Scientist: The target is a pentapeptide repeat-containing protein from an archaeon: MEIEQHGKTYEIKPGADLKGANLERADLKGANLERADLLGADLYFANLKEADLRGADLKEANLLGANLKGAYLEEADLEGANLYGAYLEEADLLGANLKEADLRQANLLEANLEDIMYSAETQYSEGSILDNYIKKKSIKI

The starting binder is a nanobody, numbered sequentially like the target: EVQLVESGGGLVQAGGSLRLSCVASGITVALDVLAWYRQPPGNERDWVATILFDRIDYADSVKGRFTVSRDNAKNTLYLQMNSLEPEDTATYYCWDHYHEIWGQGTLVTVSS

Structure prediction before any mutation:
Amino acid sequence: MEIEQHGKTYEIKPGADLKGANLERADLKGANLERADLLGADLYFANLKEADLRGADLKEANLLGANLKGAYLEEADLEGANLYGAYLEEADLLGANLKEADLRQANLLEANLEDIMYSAETQYSEGSILDNYIKKKSIKI
Amino acid sequence: EVQLVESGGGLVQAGGSLRLSCVASGITVALDVLAWYRQPPGNERDWVATILFDRIDYADSVKGRFTVSRDNAKNTLYLQMNSLEPEDTATYYCWDHYHEIWGQGTLVTVSS
């Protein structure tokens, strides 16, 4: 699969080299990006609904307002990613790295948050699903 | 069910102003990522503006001339278009990013 964005052609496939790619508003619905390198990619307002991002490197990616409903993000590296206002409903984040990620205003309804990694710098809205998950993990008896 | 209904299009002279409305149902305008697009005659749809909570981004071609706002009580998104040019002639669409739903569009014609 190839797409043309902002005068460049990108190959969309497992393991694709998309480091720093400008994919703003790209239609990547259902795309197979398993283990793709998306380090620092600009995915602002992109459609990634039901995309396969298992094990992808999304460190420092801009996912502001991206639609990730039902996306497969198991083991994805989202360290430092901007997920502000992203739609993550029904997304599978099993084992994902969310250290330093910004998830304020993200919609995580029915997302799978098992075994996520997070840090003190991970940002999330008070009363959100992620806030509740982290609070439960902090309570040891 | 999600529906978006645009209105307020019409014929206007170059340099004029027009305000478009997008009345939404089945969503809450204040909480969703919404956008304005336009389709010039015989061309593809072009992005105009996006609103995400308090953040509004504009295409370079309309920046400074167009303003997005909303009325939460009426569940309505607005596009205020000033200093209109003939190149702004298009059918204008409201877009719900999450549901992938278009309105039916409203035609704006800018005469010289």

Colleague: All the structures and binding effects here are computed predictions, not laboratory measurements.

Scientist: What is the expected effect of the binder edits V33P and Y98F together?

Colleague: Binding is expected to stay about the same, so the parent sequence stands. In CDR1, P33 still rests on target F45 but loses valine's packing and backbone hydrogen bond with target Y87. In CDR3, F98 gives up hydrogen bonds to target K69 and E89 and packs against target N67 and Y87. The pair could conceal opposing effects.

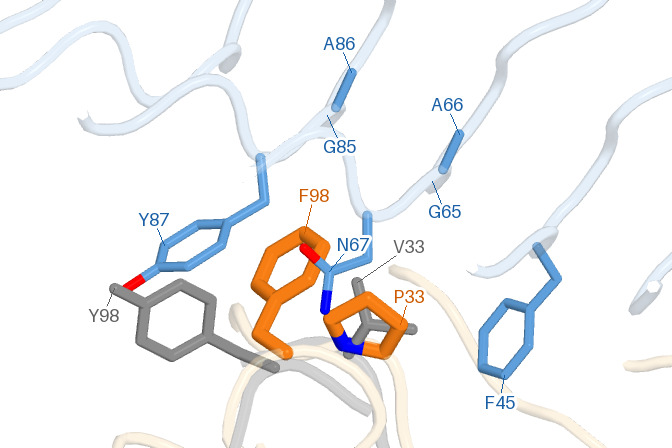
V33P and Y98F, with old side chains in gray, new ones in orange, and target residues including F45, N67 and Y87 in blue. Throughout, dashed lines are the polar contacts of just the one model drawn; the discussion ignores those that don't recur across predictions.

Scientist: How would binding shift with V33A alone?

Colleague: It is predicted to strengthen, and V33A enters the parent sequence. Alanine keeps the contact with target F45 and lets go of target Y87. Meanwhile, binder Y98 leaves target K69 and hydrogen-bonds to the backbone of target G85. A smaller side chain may let the neighbouring loops settle more comfortably.

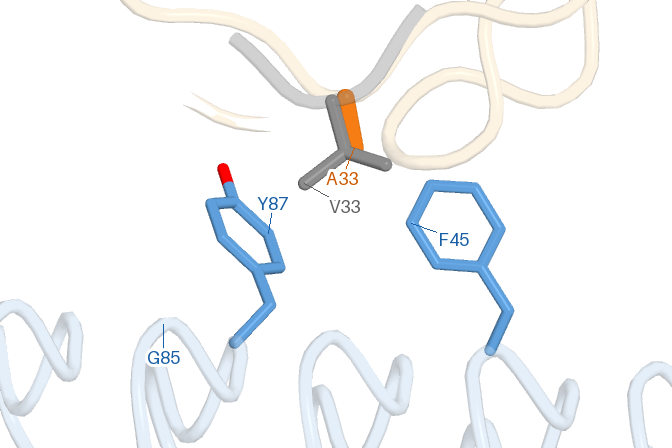
V33A with target F45, G85 and Y87.

Scientist: Does F53T leave binding better or worse than in the parent sequence?

Colleague: Worse, by prediction, so F53 stays. Its ring, in CDR2, lies against target Q105, whereas threonine finds no lasting partner. The short side chain probably cannot reach that surface, and new packing by binder A33, A35 and L52 does not make up the difference.

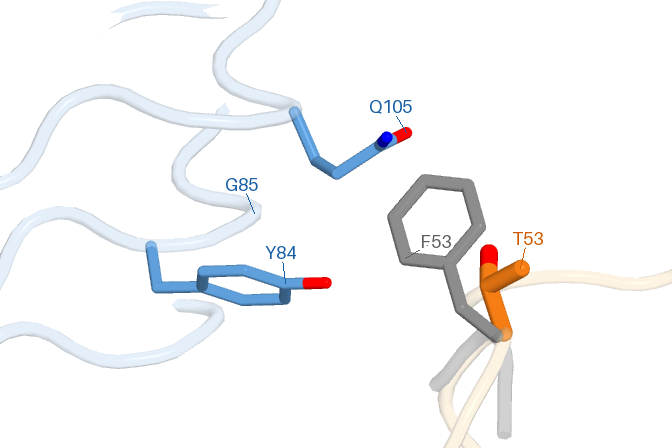
F53T with target Y84, G85 and Q105.

Scientist: Does the mutant with H97F and E100Q bind more poorly than the parent sequence?

Colleague: Yes, far more poorly in the prediction, and neither edit is kept. In CDR3, H97 hydrogen-bonds to the backbone of target F45, A46 and G65, while binder E100 forms salt bridges with target K29 and K49. The mutant cannot be placed reliably on the target. Phenylalanine lacks histidine's polar atoms and glutamine lacks the charge, so either edit or both could be responsible.

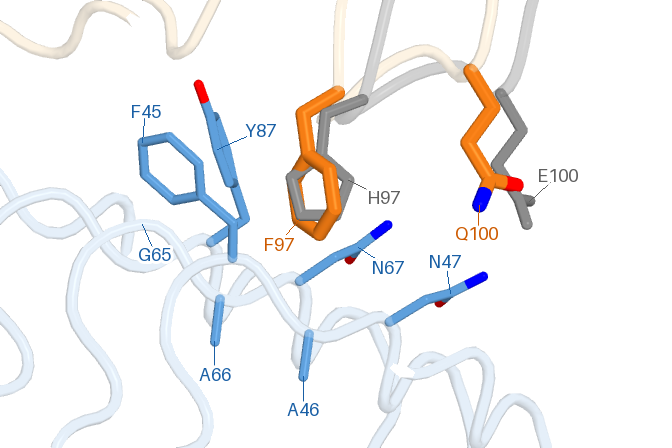
H97F and E100Q with target residues including F45, N47 and N67.

Scientist: Does H97K reduce binding?

Colleague: Yes, it greatly reduces predicted binding, so it is dropped. Again no trustworthy bound arrangement emerges, even with binder E100 intact. Lysine can donate hydrogen bonds, but its long, charged side chain probably fits poorly against the target backbone that histidine engages.

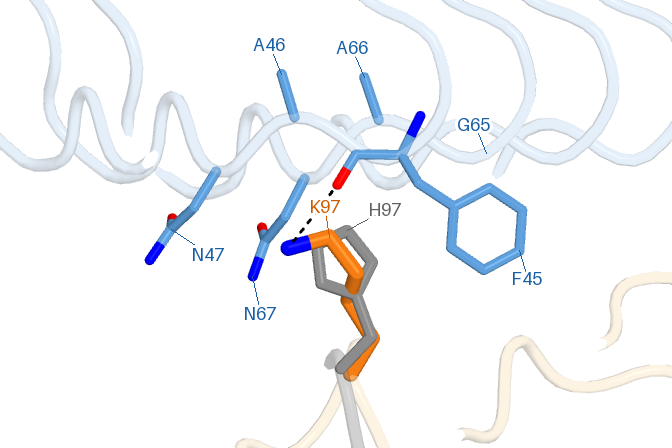
H97K with target residues including F45, A46 and G65.

Scientist: Assess whether L52K with Y98F damages binding.

Colleague: It does; modelled binding suffers badly, and the parent sequence is unchanged. Binder L52, in CDR2, normally touches target F45, and binder Y98 lies against target Y87. The mutant's placement is too uncertain to describe its contacts. Burying a charge beside an aromatic ring in place of leucine could be costly, though this pair alone cannot assign the blame.

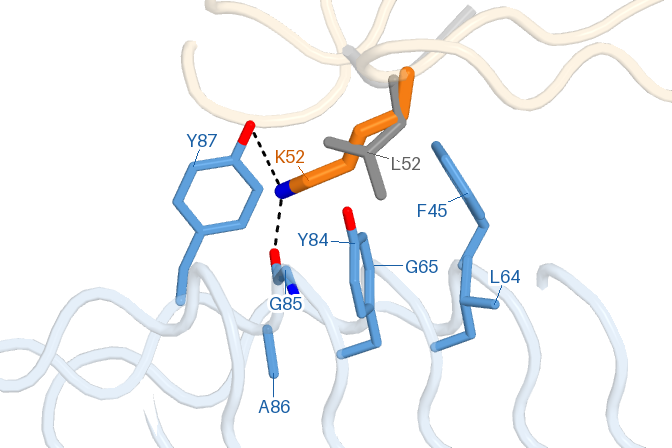
L52K with target residues including F45, L64 and Y84.

Scientist: What effect should I expect from A33I?

Colleague: It is expected to diminish binding, so alanine remains. Isoleucine reaches beyond target F45 to G65 and Y87, and regains the backbone hydrogen bond to the latter. But binder H97 and Y98 lose their hydrogen bonds to the backbone of target F45 and G85, respectively. Bulk here seems to buy local contact at the expense of CDR3's fit.

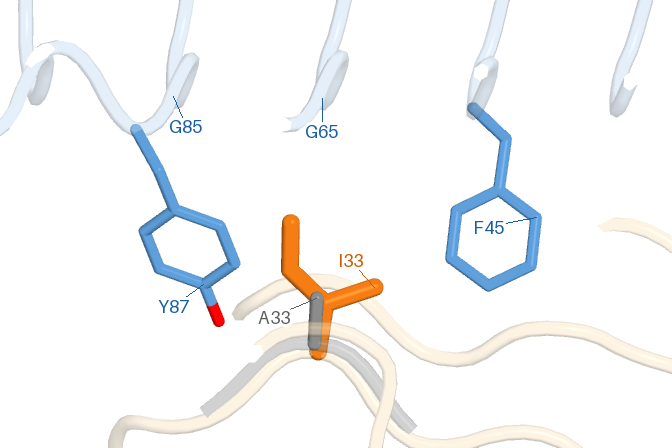
A33I with target F45, G65, G85 and Y87.

Scientist: How would binding shift if the binder took on D54E?

Colleague: It is predicted to hold about level, and D54 stays. Neither acid makes a persistent target contact from this CDR2 position, which may be why the extra length matters little. Binder F53 and R55 pick up packing against target Y84 and Y44, respectively, without evident benefit.

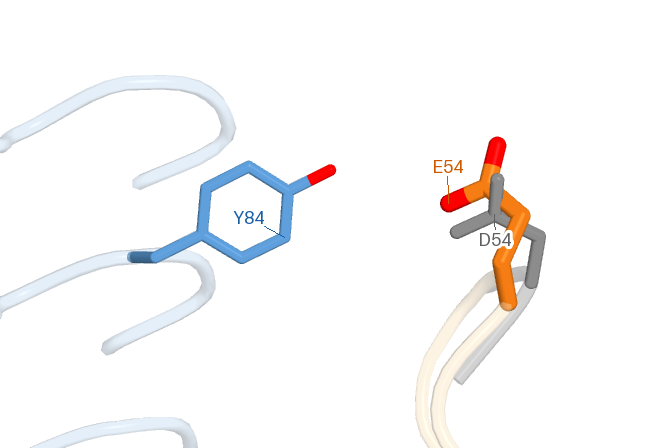
D54E with target Y84.

Scientist: Is binding better or worse with Y98F by itself?

Colleague: Better, as computed, and Y98F joins V33A in the parent sequence. Removing the hydroxyl costs the hydrogen bond to target G85, but the ring stays on target Y87 and now also packs against target N67, with the backbone bond to N67 preserved. The site appears to prefer a plain aromatic ring. This also points to L52K as the harmful edit in the earlier pair.

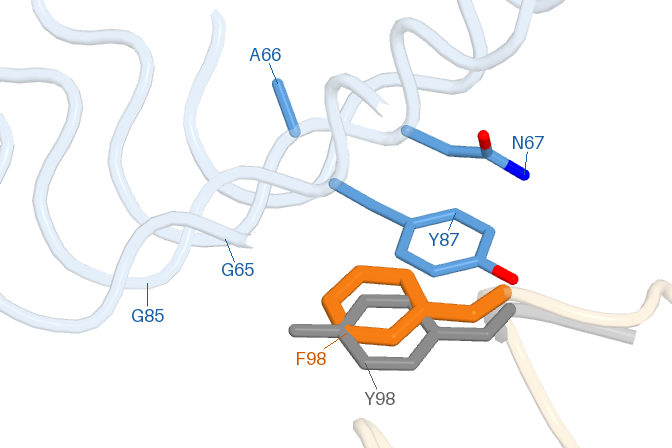
Y98F with target residues including N67, G85 and Y87.

Scientist: Is the R55Y mutant a poorer binder than the parent sequence?

Colleague: No, predicted binding is comparable, and R55 is retained. This CDR2 arginine lies against target Y44 and L64, while tyrosine covers target L64 and Y84. Binder D57 also loses its hydrogen bond to target Y44. It looks like a roughly even trade.

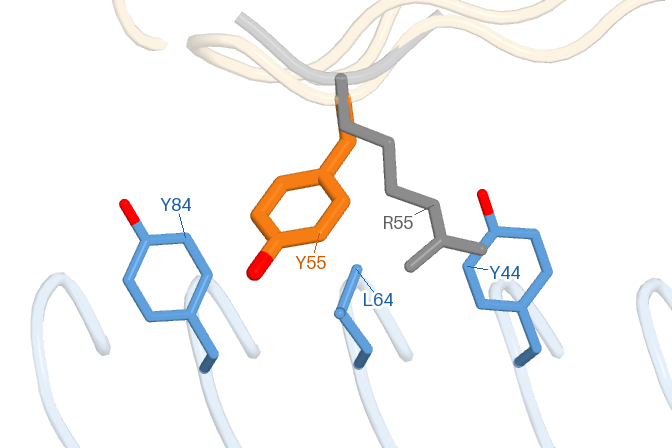
R55Y with target Y44, L64 and Y84.

Scientist: Does D57G reduce binding?

Colleague: No, it increases predicted binding and is carried forward. The CDR2 aspartate hydrogen-bonds to target Y44, which glycine only grazes. Binder R55 gains packing against target Y84 but also comes near the like charge of target R104. These contacts do not readily explain the gain. One possibility is that an acid is unwelcome near target E24.

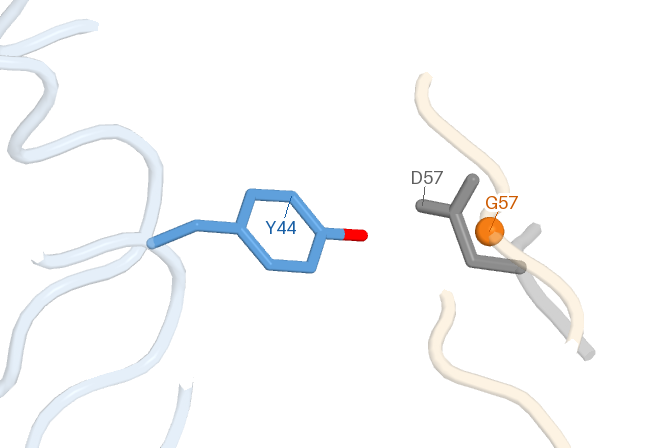
D57G with target Y44.

Scientist: Would you judge that L52M damages binding?

Colleague: Yes, computed binding suffers severely, so leucine stays. Leucine touches target F45 and G85, and methionine adds target L64, G65 and Y84. However, binder T50 loses its hydrogen bond to target Y44, and binder H97 loses its bond to the backbone of target A46. The longer side chain may push its neighbours out of position, so touching more of the target need not help.

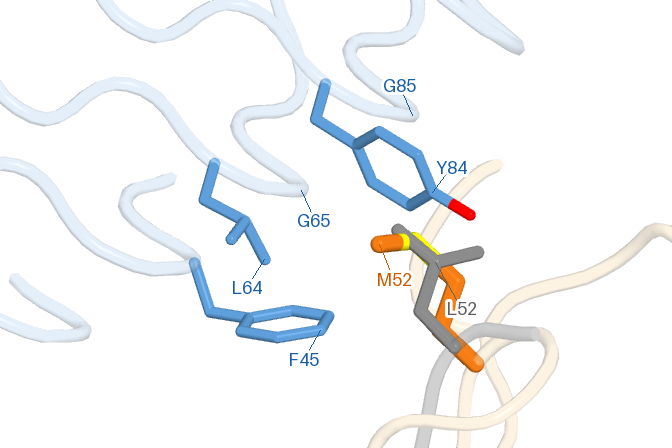
L52M with target F45, L64, G65, Y84 and G85.

Scientist: What is F98N expected to do?

Colleague: It is expected to diminish binding and is not kept. Asparagine still meets target Y87 but loses both the packing and the backbone hydrogen bond with target N67. A broad ring probably helps hold this part of CDR3 against both residues.

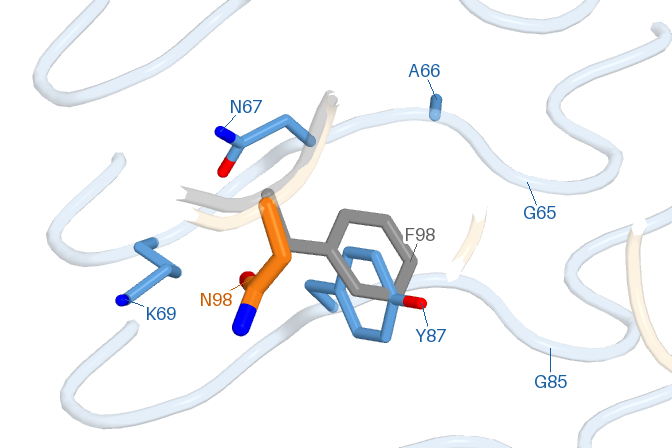
F98N with target residues including N67, K69 and Y87.

Scientist: How would binding shift with G57R and H97N together?

Colleague: It is predicted to strengthen, and both enter the parent sequence. Binder R57 forms a salt bridge with target E24 and lies against target Y44, where binder T50 also gains packing. Binder N97 keeps histidine's hydrogen bonds to target F45, G65 and N67, though it loses the one to target A46 and some packing. The new charge pair is a plausible source of the gain, but neither edit is seen alone.

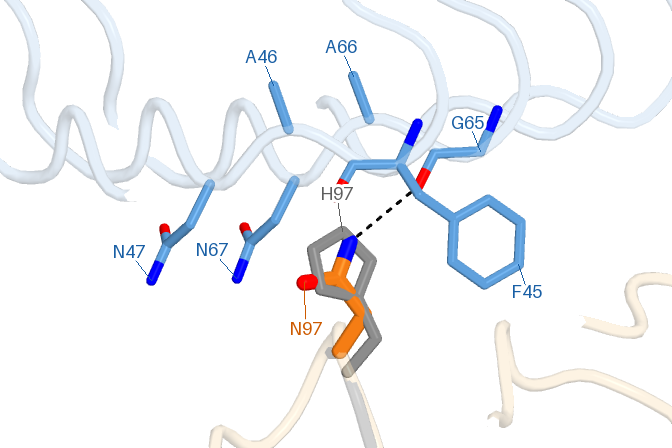
H97N with target residues including F45, G65 and N67.

Scientist: Does F53R leave binding better or worse?

Colleague: Worse, in the prediction, so phenylalanine stays. Arginine keeps the packing against target Y84 and Q105 and even adds a hydrogen bond to the latter, so the contacts do not account for the loss. Taken with F53T, it suggests that a rigid, nonpolar ring suits this spot.

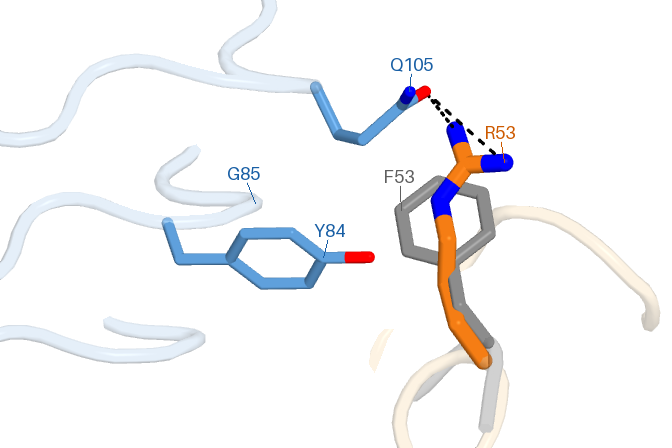
F53R with target Y84, G85 and Q105.

Scientist: Does the mutant with R57D and F98Y bind more poorly than the parent sequence?

Colleague: Yes, its predicted binding is far weaker, and both reversions are discarded. Binder D57 hydrogen-bonds to target Y44 but cannot form the salt bridge with target E24. Binder Y98 regains its bond to target G85 while losing packing against target G65 and N67. Binder L52 also slips from target F45 and G85 onto L64. Both edits undo earlier favorable changes, so both probably contribute.

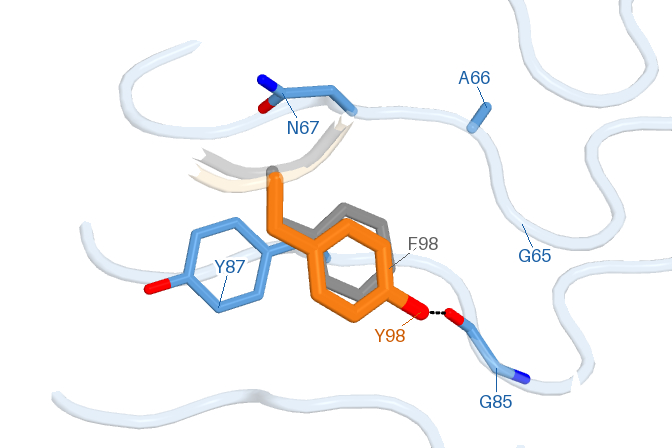
F98Y with target residues including G65, N67 and Y87.

Scientist: Which design comes out best overall?

Colleague: The one carrying V33A, D57R, H97N and Y98F, which has a confidently modelled interface and is predicted to bind far better than the start: EVQLVESGGGLVQAGGSLRLSCVASGITVALDALAWYRQPPGNERDWVATILFDRIRYADSVKGRFTVSRDNAKNTLYLQMNSLEPEDTATYYCWDNFHEIWGQGTLVTVSS

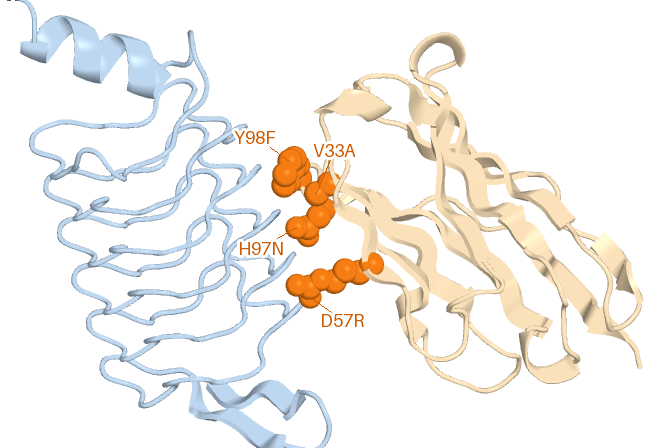
The whole final complex, with the target in pale blue, the binder in pale orange, and side chains that differ from the start as orange spheres.

Scientist: So what does this target want from a binder?

Colleague: The predictions favor a close fit around target F45, with a small alanine at binder position 33 and leucine at 52. They favor phenylalanine at binder 53, against target Y84 and Q105, and again at binder 98, against target G65, N67 and Y87. Binder 97 suits a compact hydrogen-bonding side chain, asparagine or histidine, that can engage the target's backbone.

Around that core, the favored design pairs opposite charges: binder R57 with target E24, and binder E100 with target K29 and K49, although neither contribution is isolated. Binder W47 against target R25 and binder T50 against target Y44 and F45 are untested parts of the interface, while binder 54 and 55 tolerate the edits tried.

The predictions argue against extra bulk at binder 33, methionine or lysine at 52, aspartate at 57, lysine at 97, and removing the rings at 53 or 98. Added contacts are a poor bargain when they appear to cost CDR3 its fit against the target's backbone.